Antibody Fv design against a Bacteroidota ketosteroid isomerase

The target was a ketosteroid isomerase from Bacteroidota, possibly a single domain of the full protein. The site spanned helices, neighbouring strands and their connecting loops, with a cluster of aromatic side chains bordered by polar and charged ones.

Target sequence: MKSNIETIKELYQDFSKGDTNAIKEKFAPDIEWIQMKGFPNGGHHIGFDAILKNVFQNFGDNWTSWAATIDEYVDAGESVFAIGRYKGTYAKTGKSMTSDFAHRYVLKNGKITKFTQYTDTKLVAEVME

Starting antibody Fv: VH: QVQLVQSGAEVKKPGSSVKVSCKASGGSLSMSLVSWVRQAPGQGLEYLGWIHPSKDVTKYNEKFKGRVTITADKSTSTAYMELSSLRSEDTAVYYCARSLILYPSYNAFDYWGQGTMVTVSS VL: DVVMTQSPLSLPVTLGQPASISCRSSQSLDDDDGFTYLYWFQQRPGQSPRRLIYKVSLRDSGVPDRFSGSGSGTDFTLKISRVEAEDVGVYYCMQDLDLRATFGQGTKLEIK

A model of the two together, with the target as the first chain:
């Protein structure tokens, strides 16, 4: 049986490959995806289609590059935390930033039911001006 | 399952211009950079520039700046590369290639067009 | 400009035997985001390039596991554990550290 932490490690590999089918397969149908208030598209997004349109595509459409690098995974039972750093270049300004993050994933029956992002939103917002 | 389909081969005279198209079939150019790369006969690969179609931002290889113009039409999911003041040494196959900007990671040149032969001769 | 240097430029190999291609960059391709922006492409005769390996060692979907990439900093290697007839073509390394791609000269792989 695949552990929750192994599932999340595989999720970040799927992101790196752009494998949207593999990403979708790891999500519960009504997954709640919470972007931190003050971050681009901050708020709640429910289900894969909304996440794809409002979160994933938003970054691809507004940034010329974006990377989330994981420094550490923490096994917290039903939750897995991924601790890392963003790096990106905003398309309209050409400005680049880095910002530390924590991602919390809640899993049930091997599927991700909730994602919560914690990050320094000021560092991200500053390059958008 | 995205395919990049390029326009057909062209024969041009020195001093003229050529415009090559690159259409995303089975998908769109959202979340992407479209890059242009050329290959002279028997030679290696040479980068020309890219466009971010969603925000119409471009970057060019300085070697070709002033002669290369890259544009995109989001409504048709098509990118274009125009090379002006053609010389015989511009004879090459011209490729478009996609780089995917999928949150949270950028990934270069995962799909290539079939190539467009441009021949510059008198 | 980051200069990419491949060796060998010509690589005749007996079917079923291993092959190794070296790629060296004029500066480190390790970024402070923790990724290394080194890629390998295969161009079969008469075809457009195809990506084999991204970020040093990750195989694209559909690429056989006999292909592997390794390295860090400025020195990188593509290995084919067991060369097959379909592997004939030219192999390119590429860097894309600052969205300004540069390619190695290419290594032509031939069957003896």
């Amino acid at each position: 049986m695949k552990s929750n932490i192994e599932t999340i490690k595989e999720l970040y590999q799927d992101f790196s490959k752009g494998d949207t089918n593999a990403i979708k397969e790891k999500f519960a149908p009504d997954i709640e995806w919470i972007q931190m208030k003050g971050f681009p598209n901050g708020g709640h997004h429910i289900g894969f289609d909304a996440i794809l349109k409002n979160v994933f595509q938003n970054f691809g459409d507004n940034w010329t590059s974006w990377a989330a690098t994981i420094d550490e995974y923490v096994d917290a039972g039903e939750s897995v935390f991924a601790i890392g750093r963003y790096k990106g270049t905003y398309a309209k300004t050409g400005k680049s930033m880095t910002s530390d993050f924590a991602h919390r994933y809640v899993l049930k029956n091997g599927k991700i039911t909730k994602f919560t992002q914690y990050t320094d939103t000021k560092l991200v917002a500053e390059v958008m001006e | 399952q995205v395919q990049l389909v390029q326009s057909g081969a062209e024969v041009k005279k020195p001093g003229s211009s050529v415009k090559v198209s690159c259409k995303a079939s089975g998908g769109s150019l959202s979340m992407s950079l479209v890059s242009w790369v050329r290959q002279a006969p028997g030679q290696g690969l040479e980068y020309l520039g890219w466009i971010h179609p969603s925000k119409d931002v471009t970057k060019y290889n300085e070697k070709f700046k002033g002669r290369v113009t890259i544009t995109a039409d989001k409504s048709t999911s098509t990118a274009y590369m125009e090379l002006s003041s053609l010389r015989s040494e511009d004879t090459a196959v011209y490729y478009c290639a996609r780089s995917l900007i999928l949150y949270p990671s950028y990934n270069a040149f995962d799909y290539w067009g079939q190539g467009t032969m441009v021949t510059v001769s008198s | 400009d980051v200069v990419m240097t491949q060796s060998p430029l010509s690589l005749p190999v007996t079917l079923g035997q291993p092959a190794s291609i070296s790629c060296r960059s004029s500066q480190s391709l390790d970024d402070d985001d923790g990724f290394t922006y080194l890629y390998w492409f295969q161009q079969r005769p008469g075809q457009s390039p195809r990506r084999l390996i991204y970020k040093v060692s990750l195989r694209d979907s559909g690429v056989p596991d006999r292909f592997s990439g390794s390295g860090s900093g400025t020195d990188f290697t593509l290995k084919i554990s067991r060369v097959e007839a379909e592997d004939v073509g030219v192999y390119y390394c590429m860097q894309d550290l600052d969205l300004r791609a540069t390619f190695g000269q290419g290594t032509k792989l031939e069957i003896k």

All structures and outcomes here were predicted by computation, and none was measured in an experiment. Binder residues carry H: for the heavy chain or L: for the light chain, and residues without a prefix belong to the target. Numbering runs sequentially along each chain and follows no antibody scheme. Each round made one substitution in the reference, the best design up to that point.

Round 1 changed H:lysine 55 to arginine in CDR-H2. The lysine lay against Asp61, Asn62, Ala91 and Lys92 and hydrogen-bonded to Asn62. Against the reference, the substitution was predicted to leave the Fv a poorer binder. The arginine could not be placed reliably, so its contacts offered no explanation, although keeping the positive charge was evidently not enough.

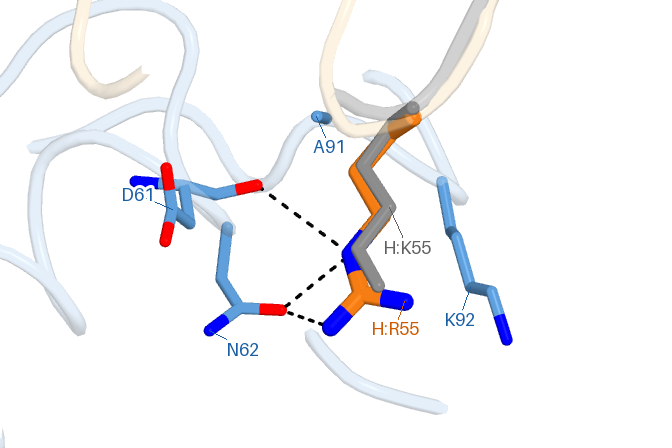
H:lysine 55 to arginine, with the old side chain in gray, the new one in orange and target Asp61, Asn62, Ala91 and Lys92 in blue. Dashes in these pictures mark polar contacts in a single prediction; the text goes by what most predictions agree on, which may be fewer bonds.

Round 2 changed H:isoleucine 101 to histidine in CDR-H3, where the isoleucine touched Gly60, Thr64 and Ser65. The variant's modelled grip on the target was looser than before. Histidine hydrogen-bonded to the backbone of Trp63 and Trp66, but H:His52 lost its own bond to Trp63 and H:Tyr103 lost contact with Tyr86. The new bonds probably did not repay the disturbance to these neighbours.

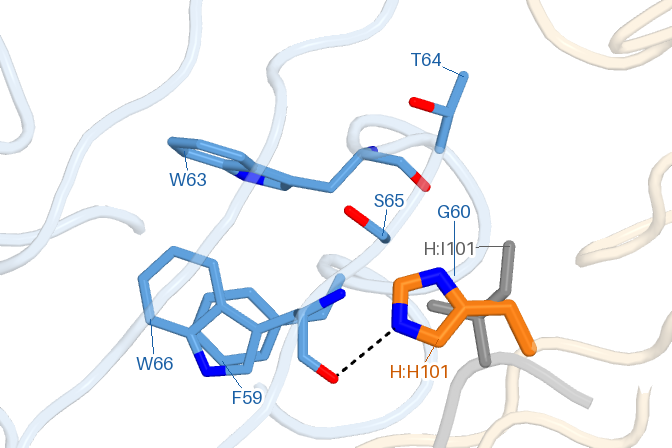
H:isoleucine 101 to histidine, with target Gly60, Trp63, Thr64, Ser65 and Trp66.

Round 3 changed L:leucine 99 to glutamine in CDR-L3. The leucine rested on Thr64. The variant was predicted to bind much more strongly and became the reference. Glutamine formed a hydrogen bond to the Thr64 backbone. Its amide probably satisfied a polar group that a hydrocarbon side chain could only cover, and it did so without costing contacts elsewhere.

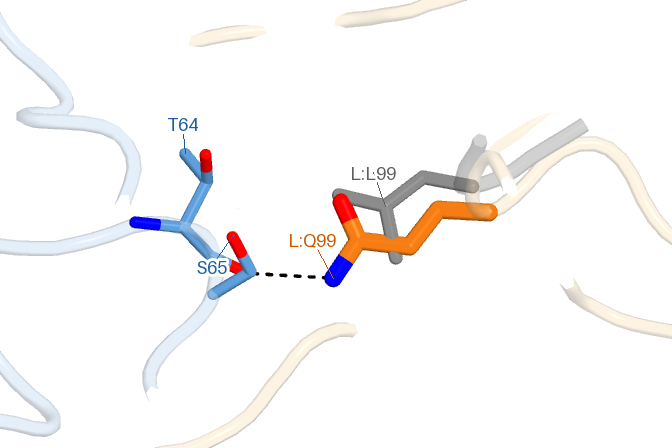
L:leucine 99 to glutamine, with target Thr64 and Ser65.

Round 4 changed L:phenylalanine 35 to serine in CDR-L1, where the ring lay across Ala67 and Thr69. With the reference as the baseline, the substitution lowered predicted affinity. Serine made no lasting contact with the target, and was probably too short to cover the strand as the broad ring had.

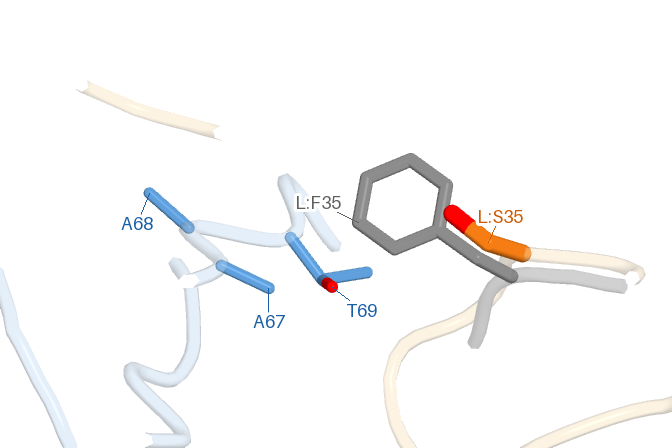
L:phenylalanine 35 to serine, with target Ala67, Ala68 and Thr69.

Round 5 changed H:histidine 52 to leucine in CDR-H2. The histidine hydrogen-bonded to the backbone of Gly60 and Trp63 and leaned on Asp61 and Thr64. The result was predicted to be a poorer binder than the reference. Leucine only grazed this patch, and the hydrogen bond from H:Ser54 shifted from the side chain of Asp61 to its backbone. Both packing and polar bonds had been lost, and this round alone could not separate their effects.

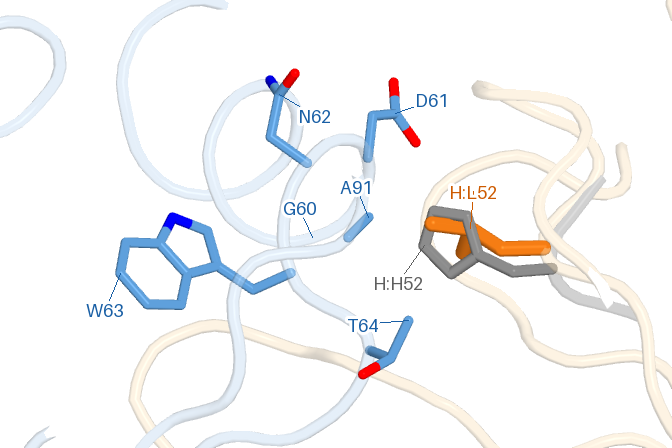
H:histidine 52 to leucine, with target Gly60, Asp61, Trp63, Thr64 and Ala91.

Round 6 changed H:tyrosine 103 to alanine in CDR-H3. The tyrosine sat among Phe15, Phe56, Phe59, Trp66 and Tyr86 and hydrogen-bonded to the target's His103. The computed grip was no tighter or looser than before, and the reference kept its tyrosine. Alanine merely brushed Phe15 and Trp66. The contacts did not explain why so much aromatic packing could be removed at no apparent cost.

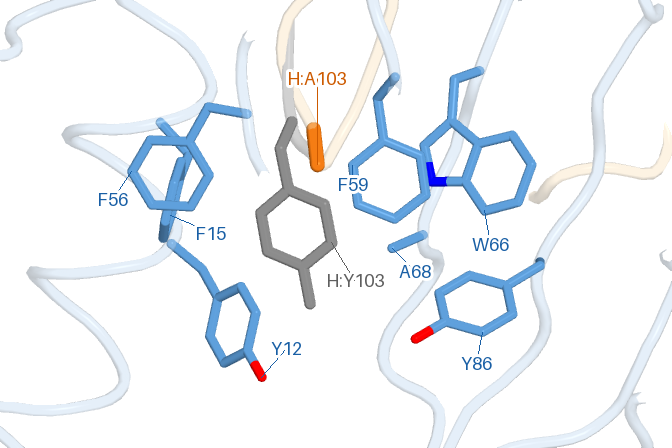
H:tyrosine 103 to alanine, with target Phe15, Phe56, Phe59, Trp66 and Tyr86.

Round 7 changed L:glycine 34 to tyrosine in CDR-L1, where the glycine hardly reached Thr69 and Arg85. The variant was expected to bind about as strongly as the reference and was not kept. The tyrosine packed against Thr69 and made a backbone hydrogen bond with it, while L:Asp32 lost its salt bridge to Lys87. Gains and losses may have cancelled.

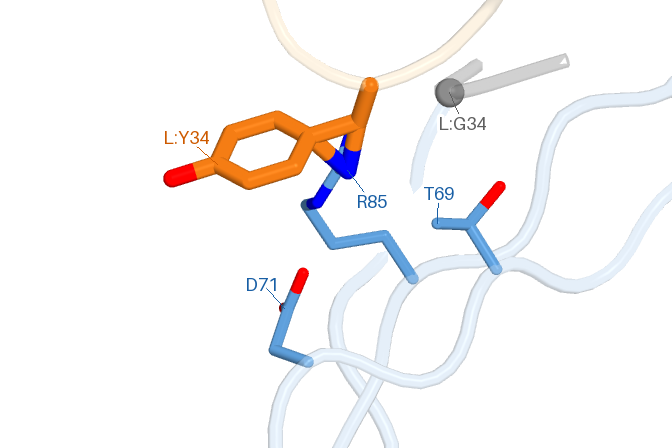
L:glycine 34 to tyrosine, with target Thr69, Asp71 and Arg85.

Round 8 changed H:methionine 31 to alanine in CDR-H1. The methionine touched Gln57 and Gly60, and its backbone hydrogen-bonded to Asp61. The substitution kept predicted affinity at baseline, and methionine stayed. Alanine preserved all of these contacts, which suggested that the backbone and the first side-chain carbon did most of the work.

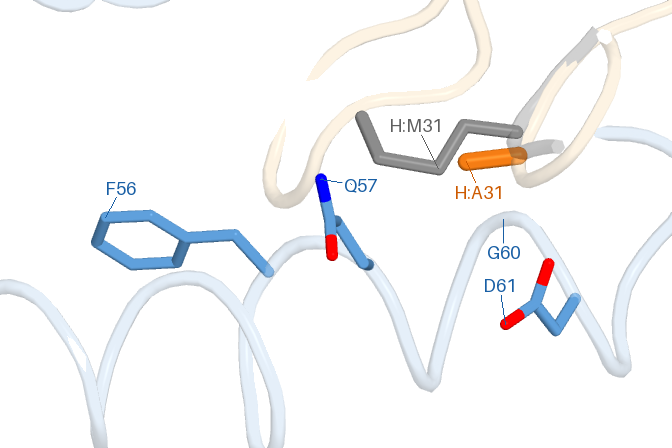
H:methionine 31 to alanine, with target Phe56, Gln57, Gly60 and Asp61.

Round 9 changed H:leucine 33 to serine in CDR-H1, where the leucine made only glancing contact with Thr64. Against the reference, this was predicted to leave a far poorer binder. Serine had no persistent target contact, but so small a loss did not account for the size of the effect. The leucine may have braced the surrounding binder loops, a role that a small polar residue would fill badly.

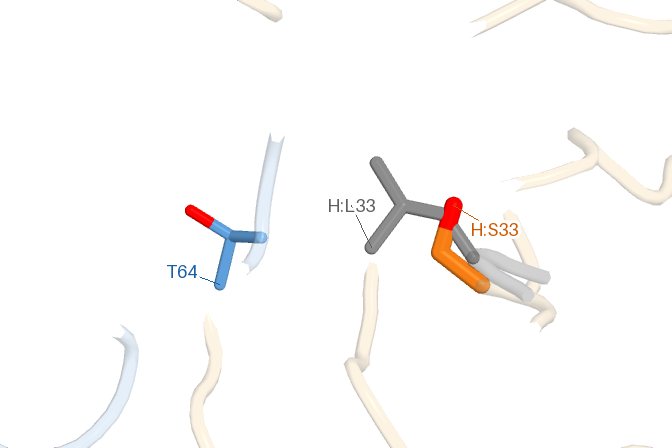
H:leucine 33 to serine, with target Thr64.

Round 10 changed H:proline 104 to leucine in CDR-H3. The proline touched Phe15 and Ala68 and shared a backbone hydrogen bond with Ala68. The variant's modelled grip was tighter than before, and it became the reference, still carrying L:Gln99. Leucine extended the packing to Tyr12, Trp66, Ala67 and Tyr86, and its backbone bonded to Trp66 as that of H:Tyr106 let go. The larger nonpolar side chain probably filled the aromatic patch better, and removing the proline ring may have let the loop adjust.

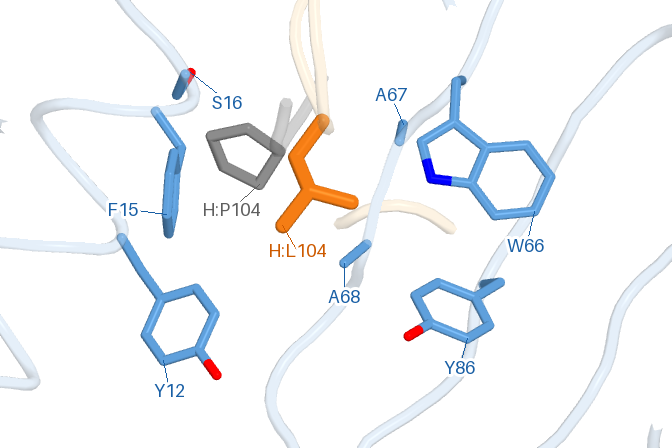
H:proline 104 to leucine, with target Tyr12, Phe15, Trp66, Ala67, Ala68 and Tyr86.

Round 11 changed H:serine 105 to glutamine in CDR-H3. The serine touched Ser16, hydrogen-bonded to the backbone of Phe15 and Ser16, and paired its own backbone with that of Trp66. The variant was predicted to bind less strongly. Glutamine still touched Ser16 but exchanged those bonds for one to the Ala68 backbone. Its polar end probably reached too far to replace the short hydroxyl beside the helix.

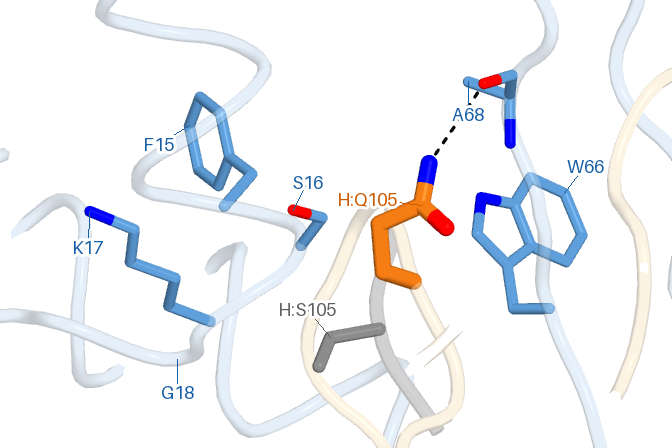
H:serine 105 to glutamine, with target Phe15, Ser16, Trp66 and Ala68.

Round 12 changed H:serine 30 to arginine in CDR-H1, where the serine just skimmed Asp61. Computed affinity stayed level with the reference, and the substitution was not kept. Arginine formed a salt bridge with Asp61, but H:Met31 lost its backbone bond to the same residue. One polar interaction seemed simply to have replaced another.

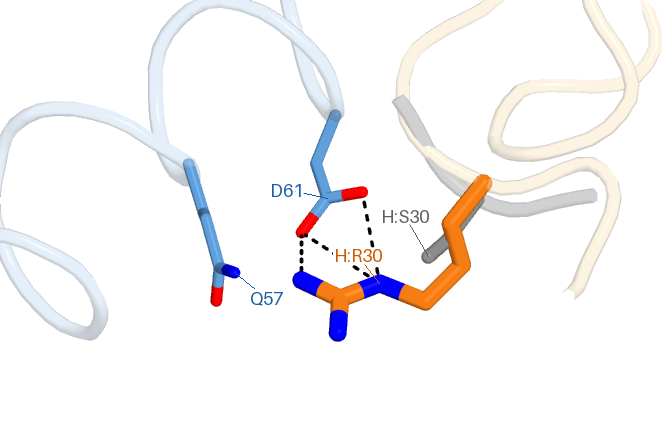
H:serine 30 to arginine, with target Gln57 and Asp61.

Round 13 changed H:histidine 52 to phenylalanine. The histidine still bonded to the Gly60 and Trp63 backbone and touched Asp61, Thr64 and Ala91. Binding was predicted to be essentially unchanged, so histidine stayed. Phenylalanine lacked those hydrogen bonds but lay against Asp61, Asn62, Thr64 and Ala91. Taken with the leucine in round 5, this suggested that a flat, well-packed ring mattered more here than the bonds themselves.

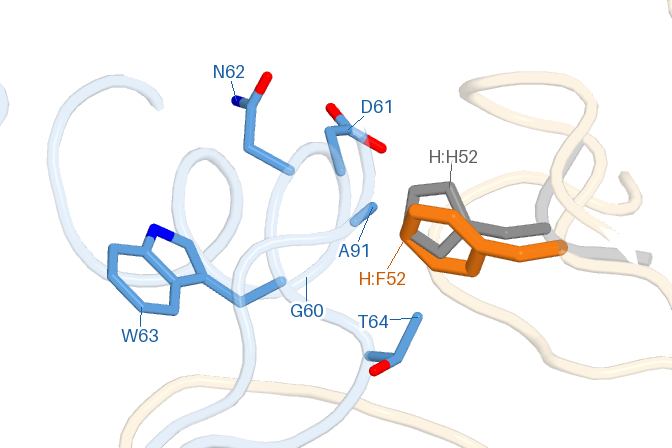
H:histidine 52 to phenylalanine, with target Gly60, Asp61, Asn62, Trp63, Thr64 and Ala91.

Round 14 changed L:leucine 58 to aspartate in CDR-L2. The leucine had no stable contact with the target. The variant's predicted grip was tighter than before, and it became the reference. Aspartate made no stable contact either, although heavy-chain packing shifted: H:Met31 reached Phe56 and H:Ile101 reached Trp66, while H:Tyr103 left Phe15. These changes gave no direct explanation, and a longer-range effect of the negative charge was only one possibility.

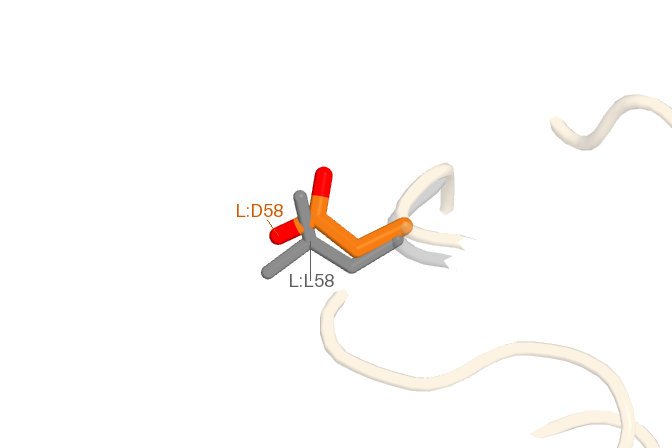
L:leucine 58 to aspartate, with the old binder laid onto the new pose and no target residue near enough to draw.

Round 15 changed H:leucine 102 to proline in CDR-H3, where the leucine contacted Phe15, Gly18, Thr20 and Phe56. The variant was expected to bind less strongly than the reference. Proline held on to Gly18 alone, and neighbouring H:Ile101 lost Trp66. Shorter reach was the likely cause, perhaps together with the constraint that proline places on the backbone.

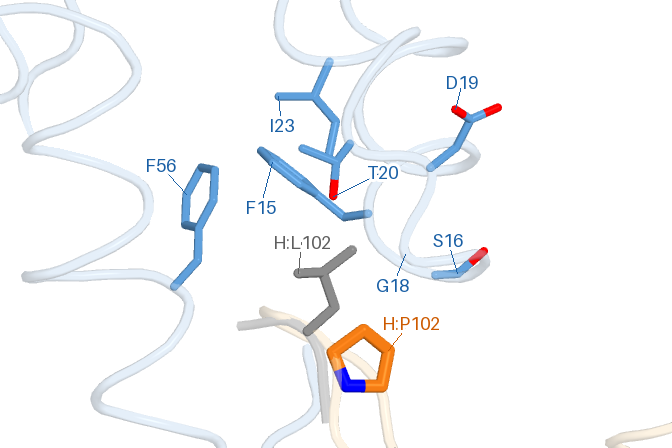
H:leucine 102 to proline, with target Phe15, Gly18, Thr20 and Phe56.

Round 16 changed H:tyrosine 103 to isoleucine. In this reference the tyrosine nestled against Trp33, Val55, Phe56, Phe59 and Trp66, hydrogen-bonded to Gln35, Tyr86 and Gln117, and made a backbone bond with Trp66. The substitution sharply lowered predicted affinity. Isoleucine touched only Phe15 and Phe56 and made none of those bonds. Since alanine had been tolerated in round 6, loss of the ring was not a sufficient explanation. The branched isoleucine may have fitted the loop badly, or the tyrosine may have become more important after the intervening substitutions.

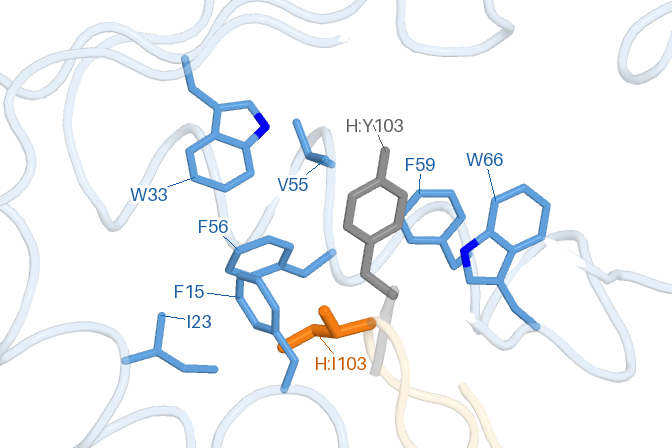
H:tyrosine 103 to isoleucine, with target Phe15, Trp33, Val55, Phe56, Phe59 and Trp66.

Round 17 changed H:methionine 31 to glycine. The methionine now lay against Phe56, Gln57 and Gly60 and retained its backbone bond to Asp61. Against the reference, the substitution was predicted to leave a poorer binder. Glycine scarcely met Gly60 and Asp61, and the bond was gone. Alanine had sufficed in an earlier reference, so the position probably needed at least one side-chain carbon to pack and to steady the backbone.

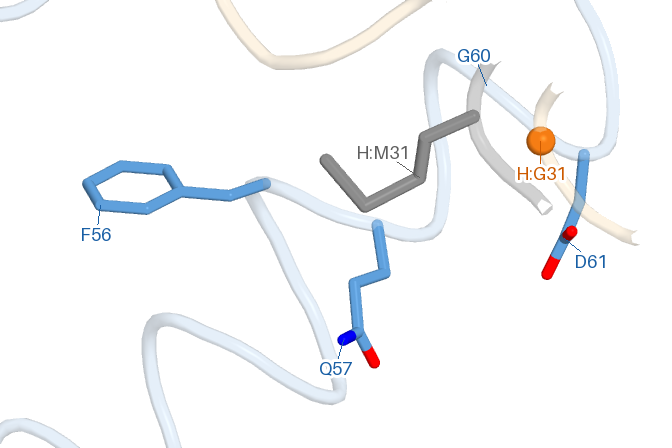
H:methionine 31 to glycine, with target Phe56, Gln57, Gly60 and Asp61.

The best design was the reference established in round 14, combining L:leucine 99 to glutamine, H:proline 104 to leucine and L:leucine 58 to aspartate. It was predicted to bind far better than the starting Fv, and its interface was modelled with confidence.

Final design: VH: QVQLVQSGAEVKKPGSSVKVSCKASGGSLSMSLVSWVRQAPGQGLEYLGWIHPSKDVTKYNEKFKGRVTITADKSTSTAYMELSSLRSEDTAVYYCARSLILYLSYNAFDYWGQGTMVTVSS VL: DVVMTQSPLSLPVTLGQPASISCRSSQSLDDDDGFTYLYWFQQRPGQSPRRLIYKVSDRDSGVPDRFSGSGSGTDFTLKISRVEAEDVGVYYCMQDLDQRATFGQGTKLEIK

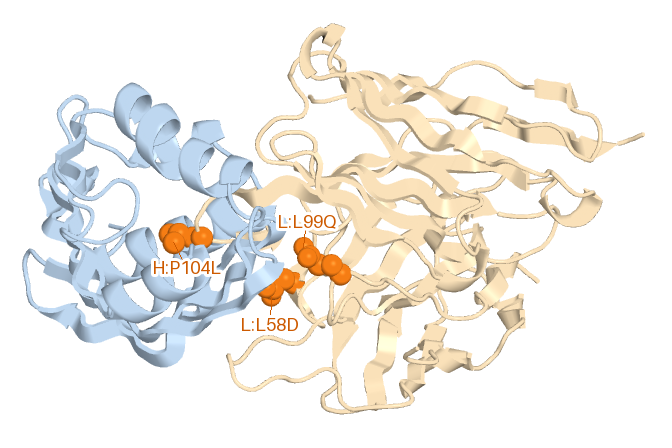
The whole final complex, with the target in pale blue, the binder in pale orange and the side chains that differ from the start as orange spheres.

Overall, the predictions favored a CDR-H3 that brought sizeable hydrophobic side chains to the target's aromatic cluster around Phe15, Phe56 and Trp66. H:Ile101, H:Leu102, H:Tyr103 and H:Leu104 carried this packing, with the small polar H:Ser105 beside Ser16. Along the stretch from Gly60 to Thr64, they favored a flat ring at H:52, lysine over arginine at H:55, at least an alanine at H:31 and especially a glutamine at L:99 to bond to the Thr64 backbone. They also favored the ring of L:Phe35 over Ala67 and Thr69, and preferred leucine at H:33 and aspartate at L:58 despite little or no direct contact.

The predictions argued against serine in place of the hydrophobic residues at H:33 and L:35, and against glycine at H:31, leucine at H:52, proline at H:102 and isoleucine at H:103. New polar bonds that displaced existing ones, as at H:30, H:101, H:105 and L:34, brought either no predicted gain or a loss.